The starting design is an antibody Fv set against a bacterial YgiT-type zinc finger domain-containing protein. Every structure and outcome here is computed, not measured in an assay.

Starting design: VH: EVQLQESGAELMKPGASVKISCKATGYTEEYFNMEWIKQRPGHSLEWIGEILTAFGEIYYNEKVKGKVTFTADASSNTAYMQLSSLTSEDSAVYYCARLDRRHGYWGQGTTLTVSS VL: DIELTQSPATLSVTPGDSVSLSCRASQSIYKNLHWYQQKSHESPRLLIKYADQSLSGIPSRFSGSGSGTDFTLSINSVETEDFGVYFCQQRSLSSGTFGGGTKLDIK

Target: MKPTDPASCPLCGGRQESGTTTFTAELGFGVVVIRNVPARICQQCGEAWIDDAVAEALERRVNDARVQRQQVAVFAM

Predicted structure:
Amino acid sequence: MKPTDPASCPLCGGRQESGTTTFTAELGFGVVVIRNVPARICQQCGEAWIDDAVAEALERRVNDARVQRQQVAVFAM
Amino acid sequence: EVQLQESGAELMKPGASVKISCKATGYTEEYFNMEWIKQRPGHSLEWIGEILTAFGEIYYNEKVKGKVTFTADASSNTAYMQLSSLTSEDSAVYYCARLDRRHGYWGQGTTLTVSS
Amino acid sequence: DIELTQSPATLSVTPGDSVSLSCRASQSIYKNLHWYQQKSHESPRLLIKYADQSLSGIPSRFSGSGSGTDFTLSINSVETEDFGVYFCQQRSLSSGTFGGGTKLDIK
Repeated sequence: MKPTDPASCPLCGGRQESGTTTFTAELGFGVVVIRNVPARICQQCGEAWIDDAVAEALERRVNDARVQRQQVAVFAM
Repeated sequence: EVQLQESGAELMKPGASVKISCKATGYTEEYFNMEWIKQRPGHSLEWIGEILTAFGEIYYNEKVKGKVTFTADASSNTAYMQLSSLTSEDSAVYYCARLDRRHGYWGQGTTLTVSS
Repeated sequence: DIELTQSPATLSVTPGDSVSLSCRASQSIYKNLHWYQQKSHESPRLLIKYADQSLSGIPSRFSGSGSGTDFTLSINSVETEDFGVYFCQQRSLSSGTFGGGTKLDIK
């Protein structure tokens, strides 16, 4: 069995279910908020876990806001 | 271990259309992204665009709008690129590639030859 | 459109030398730059992401630096398997421009 079984929370071992989370990033000169991010939500501890591809896509949006020096950017997925 | 397997080489006539596939094997996550890159002989790499399945987003290089269409089948972890109205300028090796948080993966390349 | 200029176009070295390859962007791209190696008749291979982030399975002799417009790939003590072409790539949501490449040849 793989150590990263998607059904188990890596932090507490609880069950995970599909849901969404809100991601925020502080830029210093601004803030980025990305809503409705697909995630697995631990039913025991409440932590949100996202796929690596989702994390990469979030980073690209944050970096685009950084290059454009946006003070406030809000996206909904 | 994740691997990207592209469909085989294609020999096509001008004006035709072709669909190249890229299957991810060993992938266990629900969502993926997939970039497509073109390399003509003697030329540098040229970014065609990307599909991001988690967000239902598709981005094309402006230079290829109208020529290229991306689709994906999440149940088979397969991305597709369709090229229409082929010309000799479309003859190239086409790569699929995936950059995620920890890794970069590239397909083996699909050689497309368009000859009259 | 963002342009990436790689220099030199060709670099001839002896195994054991240390080298630096340059990539310059036409406008600031923060750290949104990746480095790739391509050997003859092979697919490119990702070496460094986001200017300076190392990757599992890539030899530690490869490192990247830079931010903004000027970026460097360093190879400490070049080995014979390192010869090939090196590309930089800028990535944003809607763009993925590649540089023209630097060919690393054996002297």

Numbering is sequential along each chain. The antibody lies along the target helix running from D52 to V67. Heavy-chain loops cover its acidic beginning and a hydrophobic patch around target P38, A57 and M77, while heavy-chain E50 and E57 form salt bridges with target R60 and R61. Light-chain loops reach the far end, around target N63, D64 and R66.

## Design 1: heavy-chain 30

Heavy-chain E to D at position 30: predicted binding holds steady versus the start. The backbone hydrogen bond to target D51 survives. The shorter side chain puts its negative charge near that aspartate, at no apparent cost.

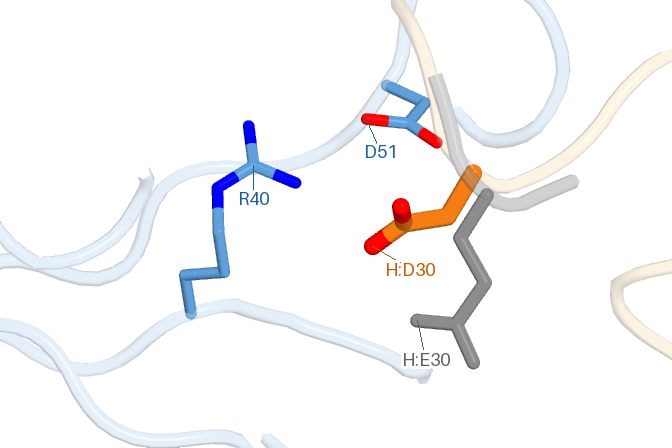
Heavy-chain E to D at position 30 beside target R40 and D51, with the old side chain gray, the new one orange and target residues blue. The close-ups each come from a single predicted structure, whose polar contacts are dashed; the description keeps to bonds found in a majority of the models.

## Design 2: heavy-chain 30, light-chain 32

The model says heavy-chain E to D at position 30, with light-chain N to Y at position 32, leaves binding about the same. The tyrosine keeps asparagine's contacts with target N63, adds a hydrogen bond to R66 and rests against V67. Packing lost elsewhere, on target E56 and N63, may offset these gains.

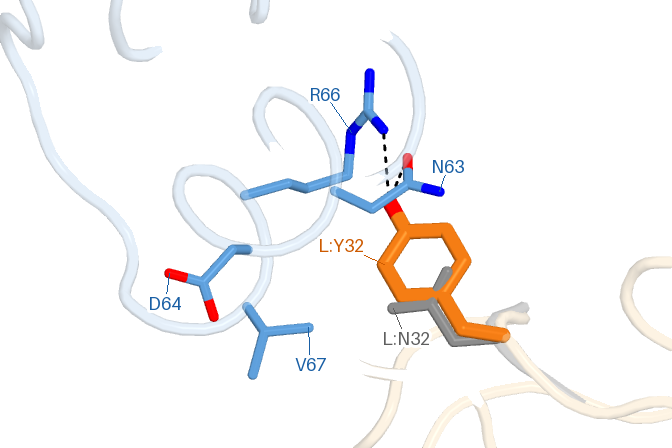
Light-chain N to Y at position 32, with target N63, D64, R66 and V67.

## Design 3: heavy-chain 101

For heavy-chain R to P at position 101, the predicted effect on binding is neutral. Arginine lies against target D52 and A55, while proline reaches only D52. The long, positive side chain seems dispensable here.

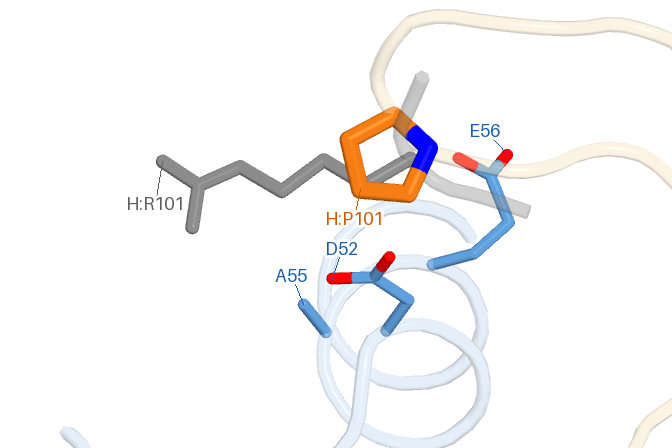
Heavy-chain R to P at position 101, with target D52, A55 and E56.

## Design 4: light-chain 30 and 50

Light-chain Y to K at position 30 and Y to F at position 50: predicted binding deteriorates sharply. Beforehand, light-chain Y30 rests on target N63 and R66, and light-chain Y50 hydrogen-bonds to target E56. Lysine might repel target R66, but the variant cannot be placed reliably, so the cause stays uncertain.

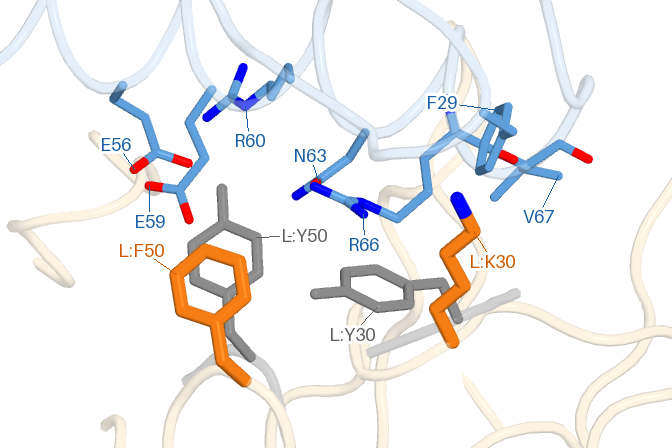
Light-chain Y to K at position 30 and Y to F at position 50, laid onto the earlier pose near target E56, E59, N63 and R66.

## Design 5: heavy-chain 32, light-chain 50

The model says heavy-chain F to N at position 32, with light-chain Y to I at position 50, weakens the interface. Isoleucine loses the hydrogen bond to target E56 and only grazes E59 and N63. Asparagine gives up a faint contact with target A53, and heavy-chain E29 lets go of target D52. Either edit could be responsible.

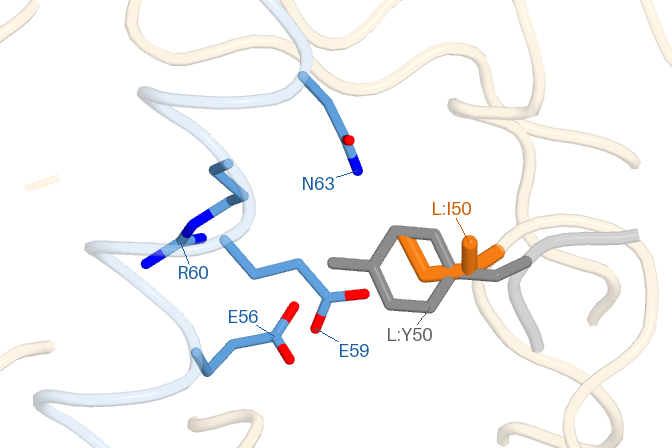
Light-chain Y to I at position 50, with target E56, E59, R60 and N63.

## Design 6: light-chain 93

For light-chain L to I at position 93, the predicted effect is favorable. Isoleucine keeps the packing against target R61 and the backbone hydrogen bond to D64, and now also nestles against D64. Branching closer to the backbone probably fits this helix surface better. The edit is carried forward.

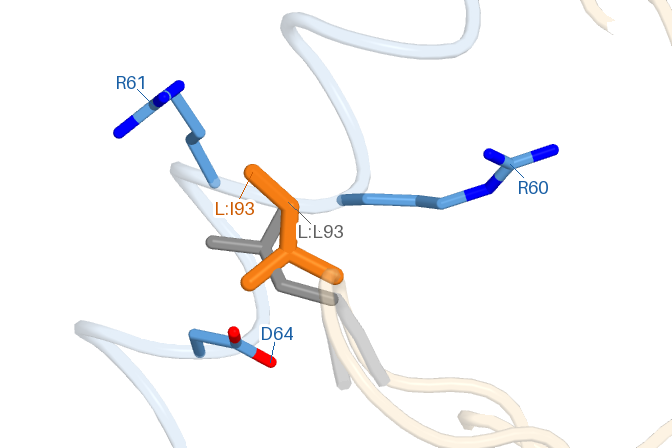
Light-chain L to I at position 93, with target R60, R61 and D64.

## Design 7: heavy-chain 50, light-chain 91

Heavy-chain E to W at position 50 and light-chain R to E at position 91: predicted binding holds steady versus the best design so far. Tryptophan trades a salt bridge with target R60 for packing against E56 and R60. Light-chain E91 and heavy-chain E35 now pair with that arginine, although the former also sits near the negative target E56. These exchanges appear to cancel, and neither edit is kept.

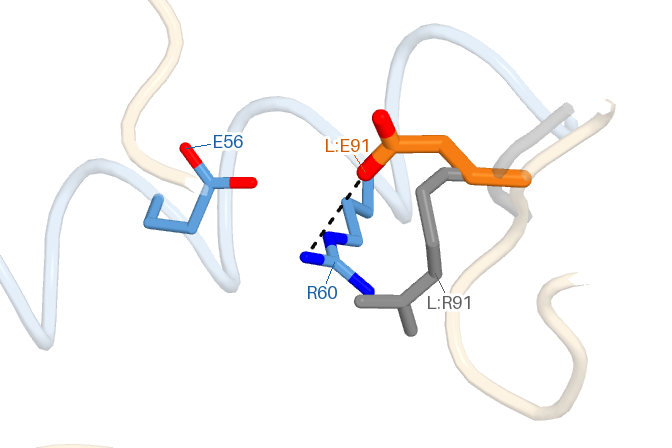
Light-chain R to E at position 91, with target E56 and R60.

## Design 8: heavy-chain 27, light-chain 91

The model says heavy-chain Y to N at position 27, with light-chain R to W at position 91, weakens binding. Tryptophan still leans on target R60 and removes a like-charge pairing, while asparagine loses only a glancing contact with target A53. The contacts do not explain the decline.

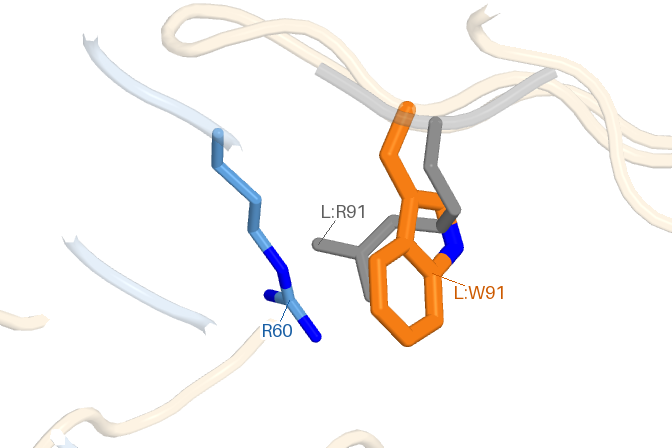
Light-chain R to W at position 91, with target R60.

## Design 9: heavy-chain 54 and 55

For heavy-chain A to G at position 54 and F to A at position 55, the predicted effect is favorable. Glycine, like the alanine before it, only brushes target P38 and V54. Removing the ring sacrifices packing against target P38, V54 and A57, leaving M77, while heavy-chain Y59 gains a hydrogen bond to target R61. Glycine may let the loop settle differently, but neither edit is tested alone. Both are carried forward.

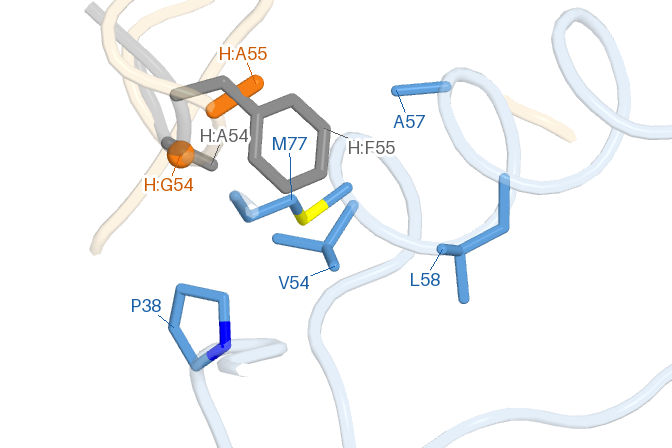
Heavy-chain A to G at position 54 and F to A at position 55, with target P38, V54, A57 and M77.

## Design 10: heavy-chain 55, light-chain 30

Heavy-chain A to F at position 55 and light-chain Y to D at position 30: predicted binding improves over the best design so far. Now next to glycine, the restored ring covers target V37 and L58 as well as P38, V54, A57 and M77. Aspartate gives up tyrosine's packing against target N63 and R66 and only skims R66 and V67, though its charge may suit the arginine. Broader hydrophobic burial is a plausible contributor, but the credit cannot be divided. Both edits are kept.

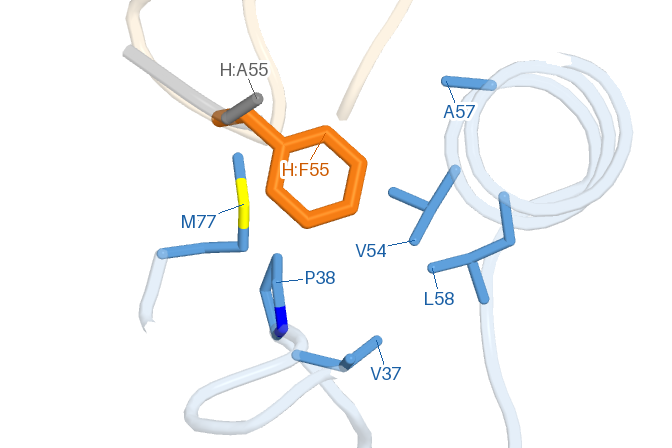
Heavy-chain A to F at position 55, with target V37, P38, V54, A57, L58 and M77.

## Design 11: heavy-chain 30 and 59

The model says heavy-chain E to Y at position 30, with Y to K at position 59, greatly weakens the interface. The new tyrosine keeps the backbone hydrogen bond to target D51 and adds contact with P3. Lysine loses the hydrogen bond to target R61, and its positive charge may be unwelcome there, though either edit could contribute.

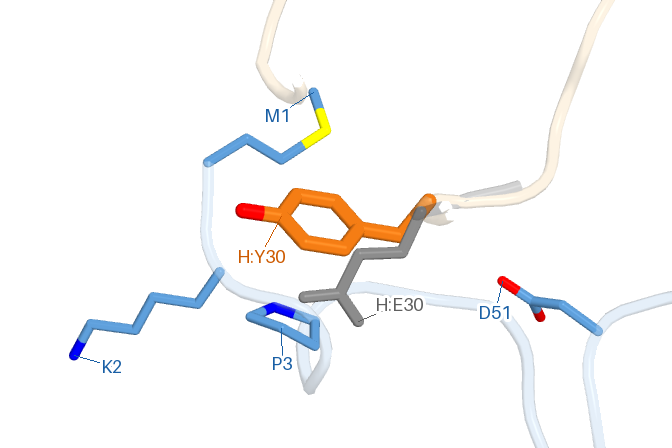
Heavy-chain E to Y at position 30, with target M1, K2, P3 and D51.

## Design 12: heavy-chain 55 and 98

For heavy-chain F to Y at position 55 and R to Q at position 98, the predicted effect is unfavorable. Of the target's hydrophobic patch, tyrosine retains only M77, perhaps because its hydroxyl is costly to bury. Glutamine loses a marginal contact with target A53, and heavy-chain R101 releases target D52, so the second edit may matter too.

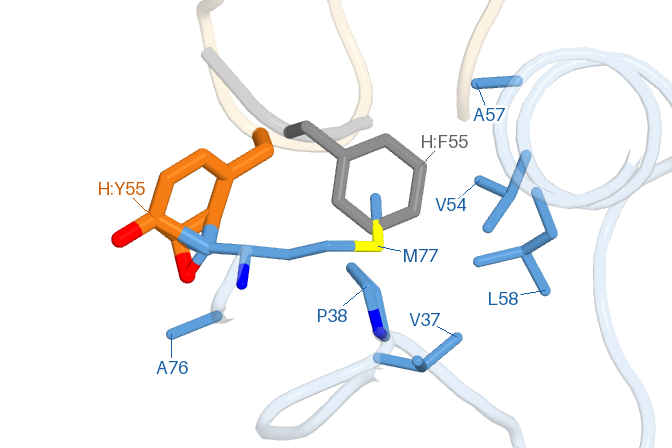
Heavy-chain F to Y at position 55, with target V37, P38, V54, A57, L58 and M77.

## Design 13: heavy-chain 33, light-chain 30

Heavy-chain N to A at position 33 and light-chain D to Y at position 30: predicted binding falls far below the best design so far. Tyrosine regains packing against target R66, but alanine cannot make asparagine's hydrogen bond to the backbone of target A53. Heavy-chain F55 also slips off target A57 and L58, suggesting, without isolating the cause, that the asparagine helps seat the antibody.

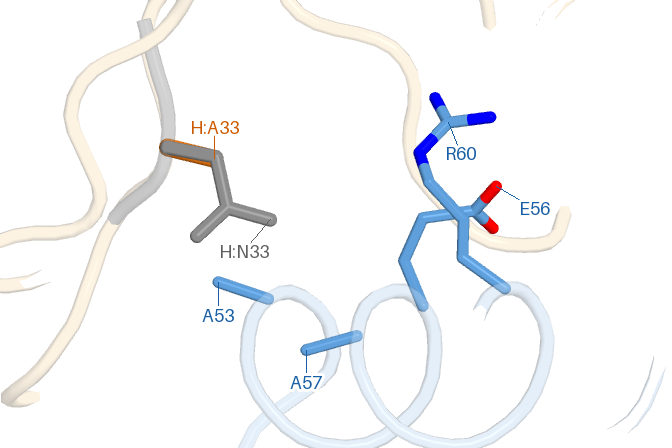
Heavy-chain N to A at position 33, with target A53, E56, A57 and R60.

## Design 14: light-chain 91 and 93

The model says light-chain R to M at position 91, with I to R at position 93, severely weakens binding. Methionine still touches target R60 but forfeits the salt bridge to E56 present in the best design so far. The new arginine loses isoleucine's packing against target A57 and R60 and brings positive charge beside R61. Both edits plausibly worsen the charge match.

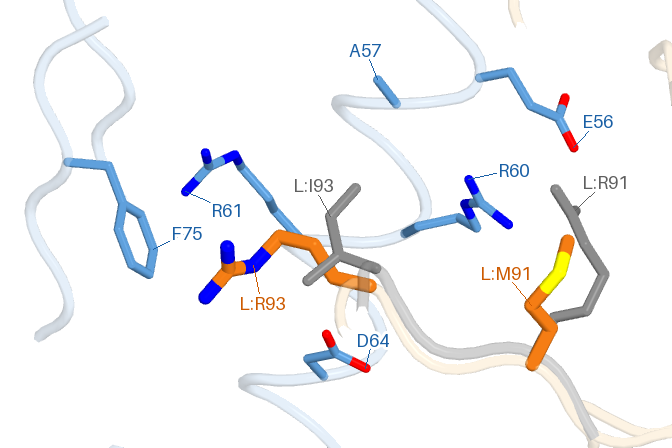
Light-chain R to M at position 91 and I to R at position 93, with target E56, A57, R60, R61 and D64.

## Design 15: light-chain 50

For light-chain Y to R at position 50, the predicted effect is neutral. Packing against target E59 gives way to a hydrogen bond with N63, close to the positive R66. Light-chain N32 meanwhile loses its hold on target N63, so one partner seems to replace another. The edit is not kept.

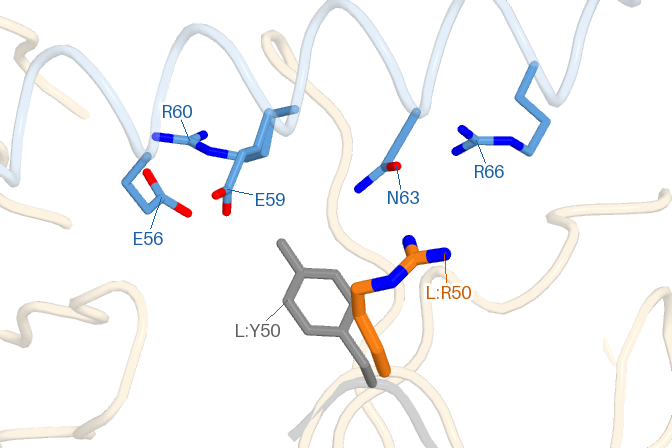
Light-chain Y to R at position 50, with target E56, E59, N63 and R66.

## Design 16: heavy-chain 57

Heavy-chain E to L at position 57: predicted binding deteriorates sharply. Glutamate forms a salt bridge with target R61, whereas leucine finds no lasting contact. Heavy-chain N33 also loses its grip on target A53. Because this edit comes alone, it suggests that the charge pair anchors the surrounding interface.

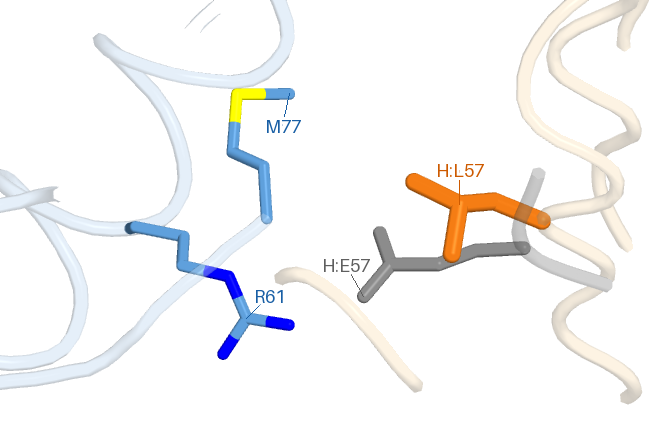
Heavy-chain E to L at position 57, with target R61 and M77.

## What this target wants

Design 10 is the best overall, with a confidently modelled interface and far better predicted binding than the start. It carries heavy-chain A to G at position 54, light-chain Y to D at position 30 and light-chain L to I at position 93.

Final design: VH: EVQLQESGAELMKPGASVKISCKATGYTEEYFNMEWIKQRPGHSLEWIGEILTGFGEIYYNEKVKGKVTFTADASSNTAYMQLSSLTSEDSAVYYCARLDRRHGYWGQGTTLTVSS VL: DIELTQSPATLSVTPGDSVSLSCRASQSIDKNLHWYQQKSHESPRLLIKYADQSLSGIPSRFSGSGSGTDFTLSINSVETEDFGVYFCQQRSISSGTFGGGTKLDIK

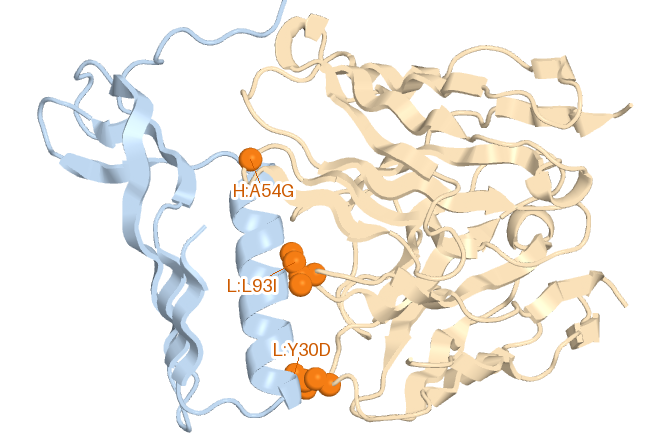
The whole final complex, with the target pale blue, the binder pale orange and side chains that differ from the start as orange spheres.

The predictions most clearly favor an acid at heavy-chain 57 to pair with target R61, and isoleucine at light-chain 93 against the helix. On the weaker evidence of paired edits, they favor heavy-chain G54 and F55 at the hydrophobic patch, hydrogen bonds from heavy-chain N33 and Y59 to target A53 and R61, light-chain R91 opposite target E56, and light-chain D30 near target R66.

Heavy-chain 30 tolerates aspartate, heavy-chain 101 proline and light-chain 50 arginine, each without predicted gain. The predictions argue against replacing the acid at heavy-chain 57 with a hydrophobic residue and, more tentatively, against a hydroxyl on the heavy-chain 55 ring or positive charge at heavy-chain 59, light-chain 30 or light-chain 93, all of which face target arginines.